# Fitting a helical minibinder to the loops and helices of a Sco protein

A binder at this site has to meet two kinds of surface at once. Helices offer nonpolar side chains flanked by arginine and lysine, while neighbouring loops expose proline rings, backbone groups and acidic residues. The chemical problem is to bury the greasy parts without leaving polar groups unpaired.

The target is Protein SCO1/2 from Bacteroidota, possibly a single domain of it: MKKILLLALLVSGCASPAKKLPILGEPAVTARQDNGKTVYDTIYPVVPPFSFTDQDSLAVNEQSFAGKIYVADFIFLSCPNICPKMTVEMKKVYNTFKTNDGIRFLSHTIDPEDDSIPRLKAYAASLEVTGPKWRFVTGNQDTIYRLAEKGYFSTAYKDSTAPGGFVHSGGLLLVDKARHIRGVYNGTDPQETTRLINDINILLKEN

The starting design is a 72-residue minibinder: MEELKRVGEEILELLREIARKPEGEKGALFVENFKLQIKFAELYSELTGNEEAYEYLQEFRKELEREMKRAQ

Computed backbone of the complex, before any changes:
């Protein structure tokens, strides 16, 4: 009786752990009681609730992105260098994922006085993009600046000595479904755009 | 370099035209102006490190800011 015990080739462990993006920002550890035991929870910072108006005069808040990841940036339309470069790179990301319903794009003006809704609409039209896929939002200037700093680890403020009258970060920010920041990318660097596209694919697979 | 300056001047001239238009006519012209500004940025990105292009950008930036405000 010939049964060759075929050693089953166990392809052990070639399933790499699913790659996960780090959550950015300083976590807090809090304690609570559960059935008399101390349990510790790690709480990461989230993008705080927000309320803005987009280029189509529609309300935009955090619920507008429920169940979606998104890429955010901060721009102003009279910026001749960094903002157009950021827009070119953001457009590459948008084109890559424009048929994927799991992702959205959110651009905030840091100059709401000059960047009116009609002007934001013309800007969106120049990019041939449609809501709700890529929304260009305006609102209270102080609120936008605080959100950039506190929510997105970004710099935005008015400075008459700065180019275009503003100082702002040139970053693209990847935000997950729980409103955690999962990456920051130099929005003027095409290699960073490649990194962002790869990270979006990772994040889309993280249920 | 010559293409960058040409597009830059085209942007500014169109903004001056927009400033003279009724509000209802500005939107379509702003769409065209923003397309030119994107083209300008793409041209400039090919000139990274070019000192003449950098100096032009500094002057263009000031003029762009001024003309954008006037065209509102």
């Amino acid at each position: 009786m010939k049964k060759i015990l075929l050693l089953a080739l166990l392809v052990s462990g070639c399933a790499s752990p699913a790659k996960k993006l780090p959550i950015l920002g300083e976590p807090a550890v809090t304690a609570r009681q559960d059935n008399g035991k101390t349990v510790y929870d790690t709480i990461y910072p989230v993008v705080p609730p927000f309320s803005f108006t987009d280029q189509d005069s529609l309300a935009v808040n955090e619920q507008s992105f429920a169940g979606k990841i998104y890429v955010a940036d901060f721009i102003f339309l009279s910026c001749p260098n960094i903002c157009p470069k950021m827009t070119v790179e953001m457009k590459k990301v948008y084109n890559t994922f424009k048929t994927n319903d799991g992702i959205r794009f959110l651009s905030h003006t840091i100059d709401p006085e000059d960047d009116s809704i009609p002007r934001l609409k013309a800007y969106a039209a120049s990019l041939e993009v449609t809501g709700p896929k890529w929304r260009f939002v305006t609102g209270n200037q102080d609120t936008i600046y605080r959100l950039a700093e506190k929510g997105y680890f970004s710099t935005a403020y008015k400075d008459s000595t700065a180019p275009g009258g503003f100082v702002h970060s040139g970053g693209l920010l990847l935000v997950d479904k729980a409103r955690h920041i999962r990456g920051v990318y130099n929005g003027t660097d095409p290699q960073e755009t490649t990194r962002l596209i790869n990270d979006i694919n990772i994040l889309l697979k993280e249920n | 370099m010559e293409e960058l300056k040409r597009v830059g001047e085209e942007i500014l001239e169109l903004l001056r035209e927009i400033a003279r238009k009724p509000e209802g006519e500005k939107g379509a012209l702003f769409v065209e102006n923003f397309k030119l500004q994107i083209k300008f940025a793409e041209l400039y990105s090919e000139l990274t490190g070019n000192e003449e292009a950098y100096e032009y950008l500094q002057e263009f930036r000031k003029e762009l800011e001024r003309e954008m405000k006037r065209a509102q």

Nothing here is measured in a lab; every structure and every effect is a computed prediction. Each mutant is made from, and compared with, the template, meaning the best design so far. Substitutions are always in the binder, and residues mentioned with numbers above 72 belong to the target.

## Where binder helices 2 and 3 meet the target

The first mutant changes glutamine 37 to arginine, glutamate 42 to glutamine, leucine 64 to methionine and glutamate 65 to valine. Its predicted interaction is far weaker than the template's. In the template, Leu64 rests on target Pro80, Glu65 on Gly164 and Glu42 on Val88, while Gln37 grazes Leu77. The mutant has no reliable bound structure, so its new contacts are unknown.

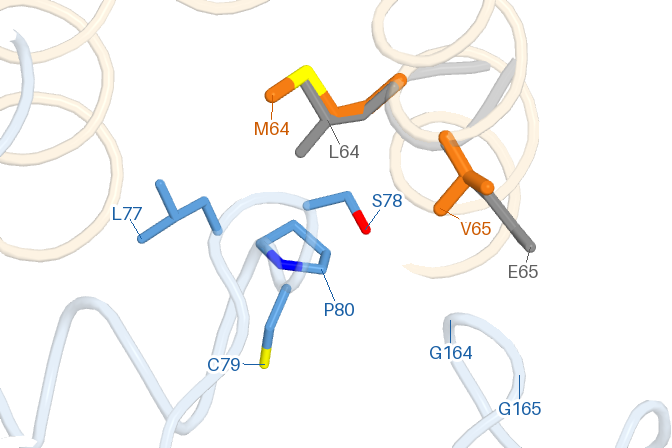
Glutamate 65 to valine and leucine 64 to methionine, overlaid on the template pose near target Pro80 and Gly164, with old side chains gray, new ones orange and target residues blue. Dashes in these pictures mark polar contacts in a single prediction; the text follows the consensus of the predictions, so the two can differ.

Next come phenylalanine 34 to leucine, leucine 57 to alanine and arginine 61 to tyrosine. In silico, this is a major downgrade. Phe34 normally lies against target Leu77, Arg119, Ala122 and Tyr123, and Leu57 and Arg61 both touch Pro80. No convincing pose emerges, perhaps because two smaller side chains cover less nonpolar surface.

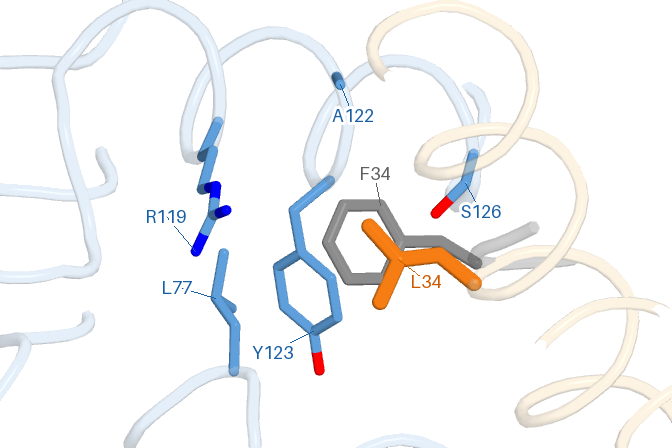
Phenylalanine 34 to leucine beside target Leu77, Arg119, Ala122 and Tyr123.

Another mutant combines phenylalanine 30 to histidine, phenylalanine 34 to leucine, lysine 35 to leucine and leucine 64 to methionine. Put simply, it is predicted to stick much less tightly. Its placement is uncertain, but it alters both rings that lean on target Arg119, along with the lysine against Ser126.

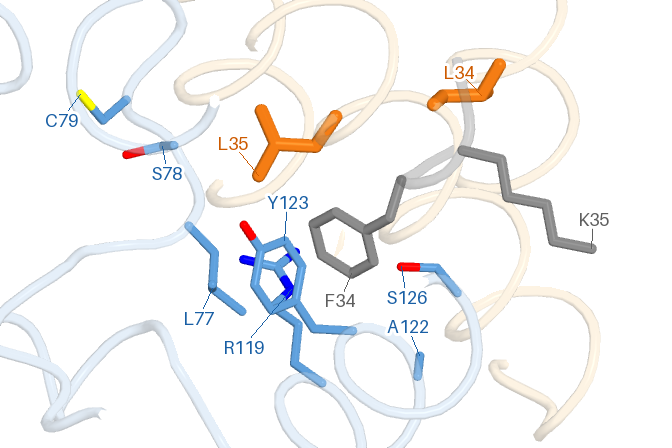
Phenylalanine 34 and lysine 35 each changed to leucine, overlaid on the template pose near target Tyr123 and Ser126.

## Around the target's Pro80 loop

Changing lysine 21 to alanine, glutamine 37 to methionine, alanine 41 to serine and glutamine 58 to glutamate is a predicted gain for binding. Met37 settles against target Ser78. Ser41 keeps alanine's contact with Pro84 and adds a hydrogen bond to the Asn81 backbone. Nearby, binder Tyr44 moves from Lys85 to Asn81 and Ser45 hydrogen-bonds to Lys85, although Ile38 and Glu65 loosen their contacts.

Positions 21 and 58 have no steady partners, so the better fit to the loop is the likelier explanation, though no substitution is isolated. All four enter the template.

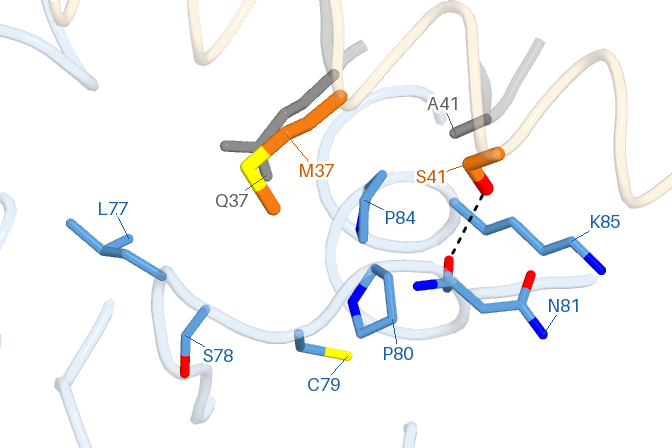
Alanine 41 to serine and glutamine 37 to methionine near target Ser78, Asn81 and Pro84.

With phenylalanine 30 to tyrosine, phenylalanine 40 to tryptophan, leucine 64 to isoleucine and methionine 68 to lysine, modelled binding moves downward. Tyr30 adds a hydrogen bond to target Arg119, Trp40 and Ile64 lie on Pro80, and Lys68 forms salt bridges with Asp111 and Asp114. However, Met68's contacts with Leu77 and Arg119 vanish, as does binder Lys69's bridge to Asp114. Charged groups must shed water to pair up, so the new bridges may not repay those losses.

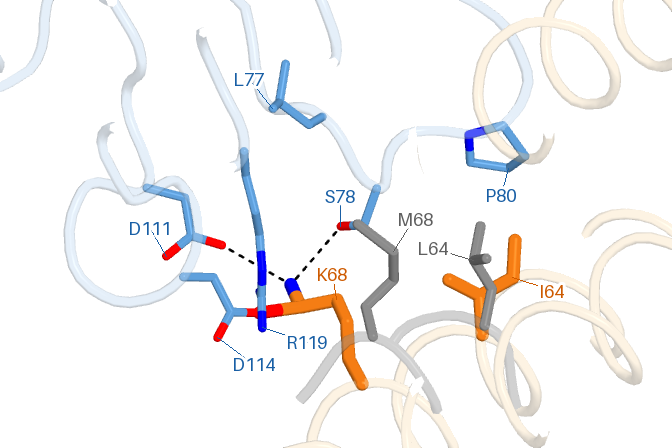
Methionine 68 to lysine and leucine 64 to isoleucine near target Pro80, Asp111 and Asp114.

The next mutant carries phenylalanine 30 to tyrosine, phenylalanine 40 to methionine, phenylalanine 60 to alanine and alanine 71 to phenylalanine. There is reason to expect much weaker binding. No dependable pose is available, but losing the rings at 40 and 60 could uncover target Pro80, and position 71 adds bulk near Arg119.

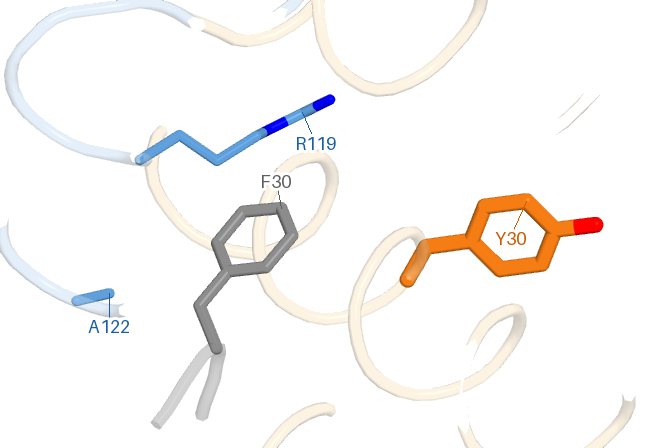
Phenylalanine 30 to tyrosine, overlaid on the template pose beside target Arg119 and Ala122.

Now take leucine 43 to isoleucine, serine 45 to threonine and threonine 48 to glycine. The predicted interaction roughly keeps its strength. Positions 43 and 48 have no lasting target contact, and Thr45 leans on Lys85 where serine made a hydrogen bond. That bond appears dispensable here, and the template stays unchanged.

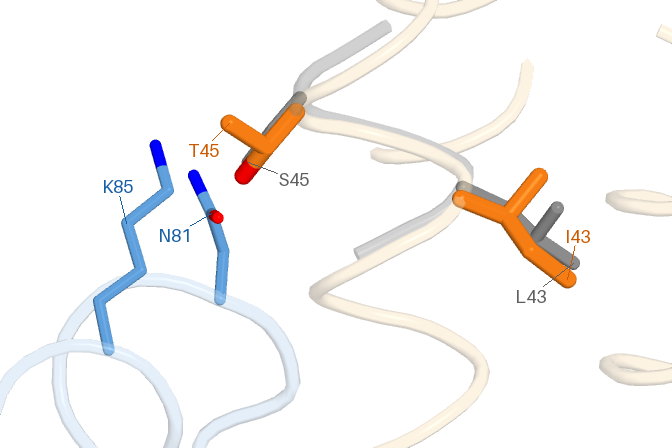
Serine 45 to threonine and leucine 43 to isoleucine, with target Asn81 and Lys85.

## Along the target helices and their loop edges

Valine 31 to proline, phenylalanine 34 to asparagine, serine 45 to histidine and arginine 61 to valine together look like a severe downgrade in silico. Val31 normally meets target Ala122, Ala125 and Ser126. The mutant cannot be placed reliably; proline may distort helix 2, and asparagine is a small, polar stand-in for Phe34.

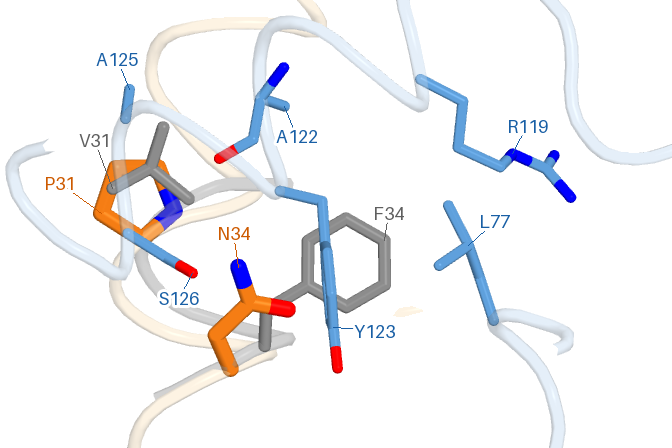
Phenylalanine 34 to asparagine and valine 31 to proline, overlaid on the template pose near target Ala122, Tyr123 and Ser126.

After isoleucine 38 to valine, serine 41 to threonine, glutamate 65 to aspartate and alanine 71 to isoleucine, the binder is predicted to stick far less tightly. Ile38 only just reaches target Pro84, Val88 and Leu127, and valine is shorter still. Threonine might crowd Ser41's spot beside Asn81. Without a trustworthy pose, both remain guesses.

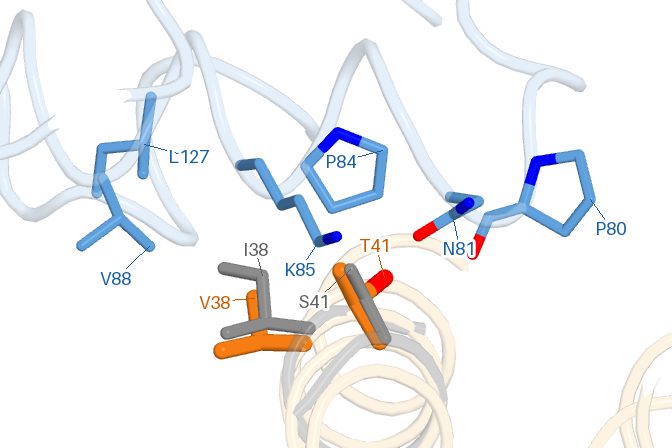
Serine 41 to threonine and isoleucine 38 to valine, overlaid on the template pose near target Asn81, Pro84 and Leu127.

Phenylalanine 30 to tryptophan, valine 31 to alanine, phenylalanine 60 to tyrosine and leucine 64 to arginine add up to a large predicted loss. The bound arrangement is unresolved. Phe60 and Leu64 both cover target Pro80, whose ring offers nothing to a hydroxyl or a charge, which may contribute.

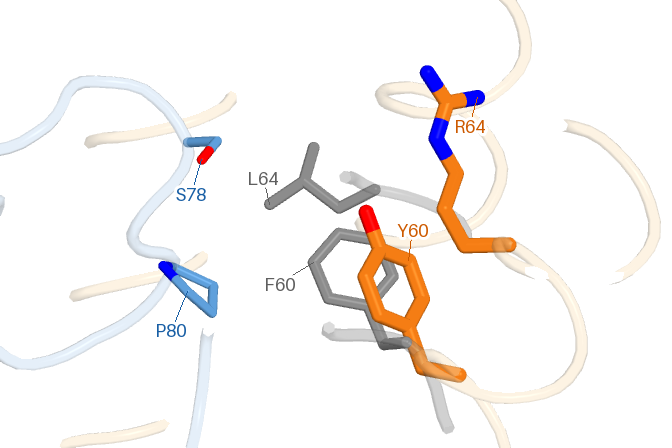
Leucine 64 to arginine and phenylalanine 60 to tyrosine, overlaid on the template pose beside target Ser78 and Pro80.

For phenylalanine 30 to histidine, phenylalanine 34 to leucine, serine 45 to glutamine and alanine 71 to valine, computed binding moves sharply downward. Like the earlier Leu34 mutants, this one finds no clear pose. That suggests the ring against target Leu77 and Tyr123 matters, although it never changes alone.

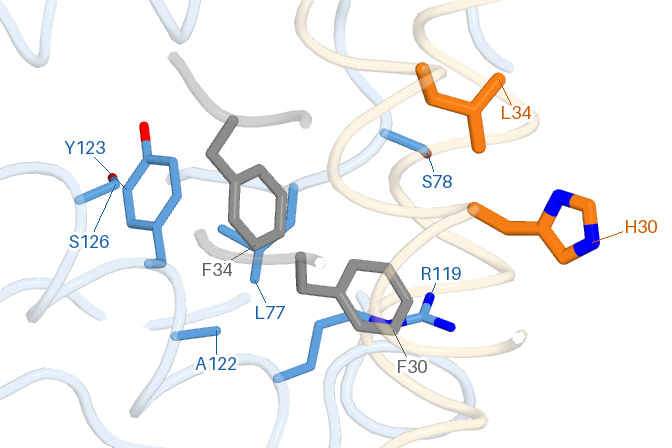
Phenylalanine 34 to leucine and phenylalanine 30 to histidine, overlaid on the template pose near target Leu77, Arg119 and Tyr123.

Combining phenylalanine 30 to tryptophan, valine 31 to isoleucine and isoleucine 38 to valine is expected to make binding much weaker. The first two add bulk against the target's Arg119 helix, while the third pulls back from Leu127. Helix 2 may no longer sit flush, but no credible structure shows this.

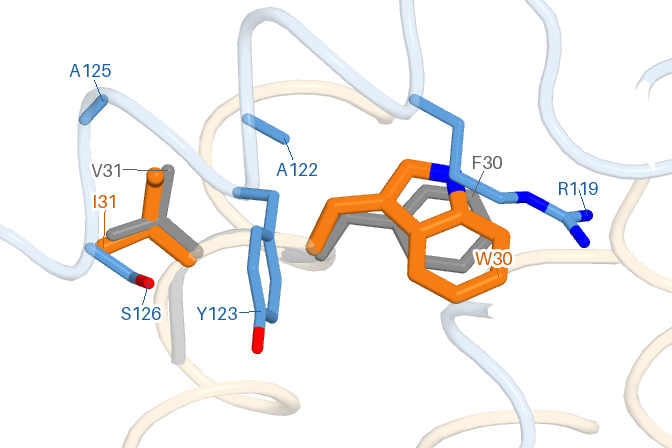
Valine 31 to isoleucine and phenylalanine 30 to tryptophan, overlaid on the template pose near target Arg119, Ala122 and Ala125.

## The target's Ser78 loop and Leu127 patch

The mutant with methionine 37 to arginine, serine 45 to threonine, threonine 48 to glycine and glutamate 65 to isoleucine loses much of its predicted strength. Arg37 trades methionine's Ser78 contact for hydrogen bonds to the backbone of target Leu77 and Cys79. Thr45 bonds to Asn81 and Lys85, and Ile65 meets Ser78. Yet the binder shifts, taking Phe30 off Arg119 and Val31 off Ala122 and Ala125. Since Thr45 and Gly48 were tolerated earlier, suspicion falls on Arg37 or Ile65.

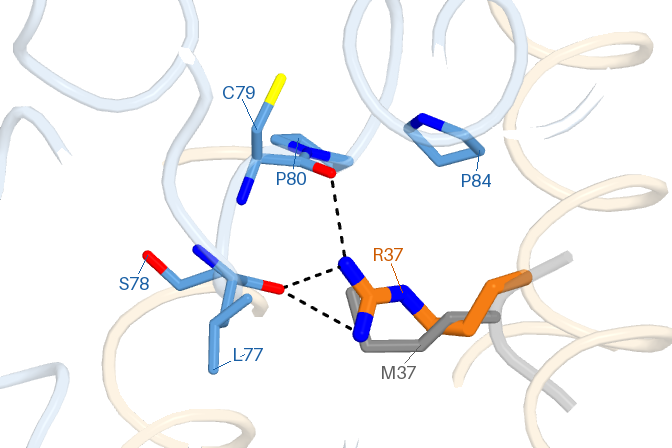
Methionine 37 to arginine beside target Leu77, Ser78 and Cys79.

Methionine 37 to leucine, leucine 57 to phenylalanine, arginine 61 to asparagine and methionine 68 to tyrosine look like a steep downgrade in silico. All four original side chains touch the target loop from Leu77 to Pro80. Their replacements yield no well-defined complex, so the cause stays open.

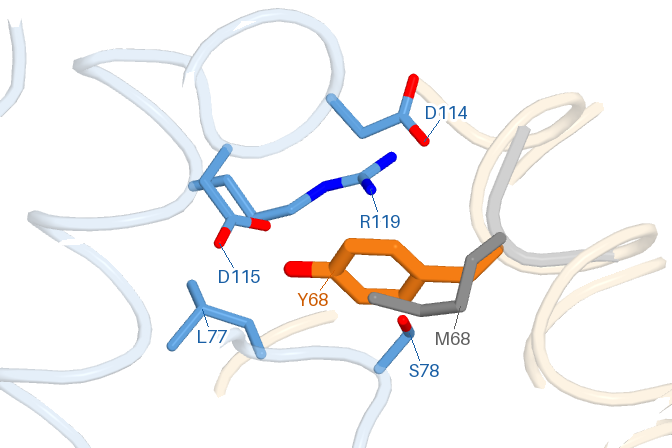
Methionine 68 to tyrosine, overlaid on the template pose near target Ser78, Asp114 and Arg119.

With isoleucine 38 to phenylalanine, threonine 48 to glycine and glutamate 65 to isoleucine, the binder is predicted to stick much more tightly. Where isoleucine skimmed the surface, Phe38 nestles against target Pro84, Thr87, Tyr123 and Leu127. Gly48 has no steady partner, Ile65 only brushes Ser78, and Phe34 and Met68 give up packing against Arg119.

Filling this largely nonpolar patch probably explains the gain, though Phe38 is not tested alone. The presence of Ile65 here also makes Arg37 the likelier cause of the earlier shift. All three substitutions join the template.

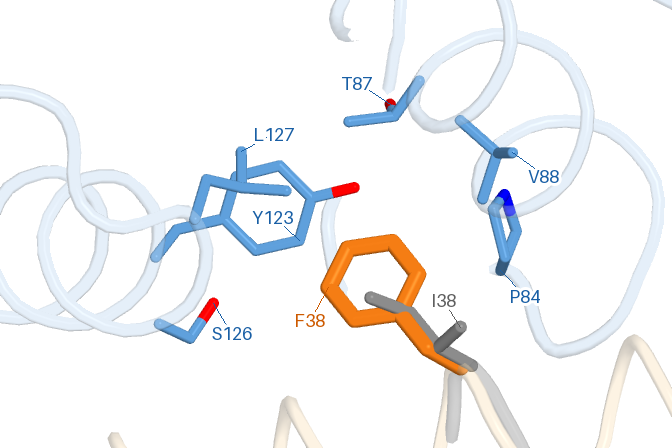
Isoleucine 38 to phenylalanine among target Pro84, Thr87, Tyr123 and Leu127.

## The face around target Asp114, Arg119 and Tyr123

Valine 31 to lysine, leucine 57 to phenylalanine, arginine 61 to asparagine and methionine 68 to tyrosine make a predicted loss for binding. Phe57 and Asn61 stay on target Pro80, but Lys31 lacks valine's Ala122 contact. Tyr68 hydrogen-bonds to Asp115 and the Asp114 backbone, giving up methionine's hold on Leu77 and Arg119. Binder Glu23 pairs with Arg119, but Lys26 brings a like charge close. The added polar contacts seem not to cover these costs.

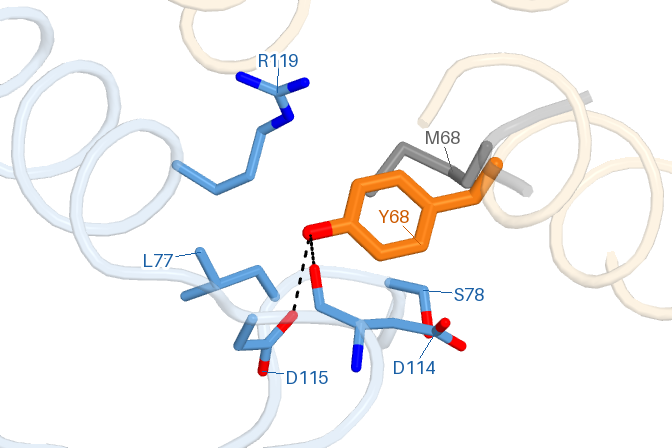
Methionine 68 to tyrosine among target Ser78, Asp114, Asp115 and Arg119.

After lysine 35 to arginine, phenylalanine 38 to serine and serine 45 to valine, modelled binding drops steeply. There is no firm pose to inspect. Serine is presumably too small and polar for Phe38's patch, and valine has no hydroxyl for target Lys85.

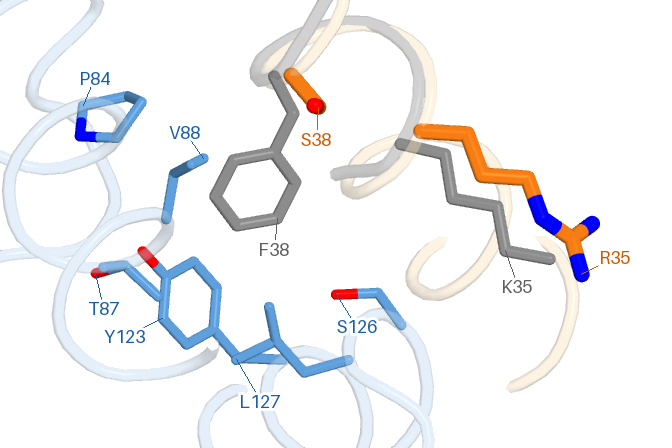
Phenylalanine 38 to serine and lysine 35 to arginine, overlaid on the template pose near target Pro84, Ser126 and Leu127.

Glycine 27 to alanine, phenylalanine 30 to tyrosine, phenylalanine 34 to tyrosine and methionine 37 to leucine are expected to make binding weaker. Ala27 still grazes target Ala122, Tyr30 adds a hydrogen bond to Arg119, and Tyr34 keeps phenylalanine's partners. Leu37 touches Pro80 instead of Ser78, and binder Lys69 stops packing against Asp114. These modest differences do not clearly explain the decline.

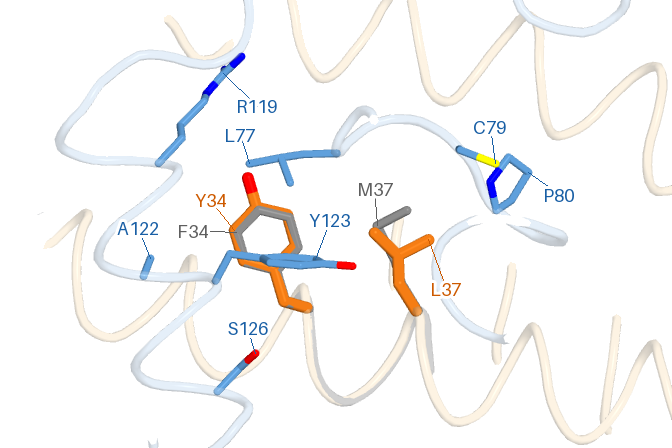
Phenylalanine 34 to tyrosine and methionine 37 to leucine near target Leu77, Pro80 and Tyr123.

## What the target asks of a binder

The best design, predicted to bind far better than the start, carries Ala21, Met37, Phe38, Ser41, Gly48, Glu58 and Ile65: MEELKRVGEEILELLREIARAPEGEKGALFVENFKLMFKFSELYSELGGNEEAYEYLEEFRKELIREMKRAQ

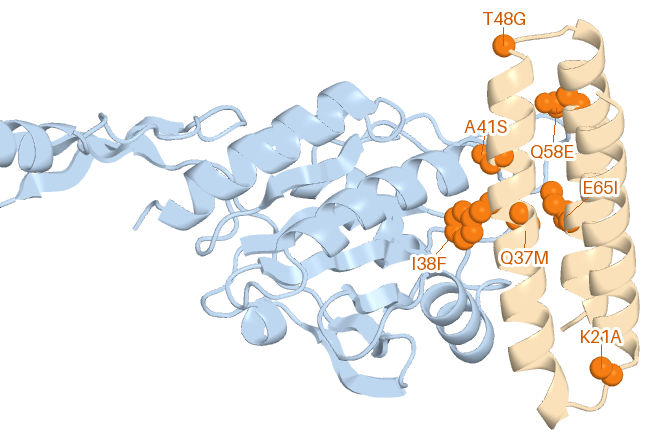
The final complex, with the target pale blue, the binder pale orange and side chains that differ from the start as orange spheres.

On binder helix 2, the predictions favor phenylalanine at 30 against target Arg119, at 34 against Leu77 and Tyr123, and at 38 between Pro84 and Leu127, with a compact valine at 31. Along the target loop, they favor Met37 on Ser78, a small hydrogen-bonding Ser41 by Asn81, and nonpolar cover for Pro80 from Phe40, Leu57, Phe60 and Leu64, joined by Arg61. Met68 beside Leu77 and Lys69 paired with Asp114 complete the interface.

Because substitutions come in groups, these preferences are inferences. The predictions argue against shrinking positions 34 or 38, putting arginine at 37, or trading nonpolar packing for extra hydrogen bonds and salt bridges.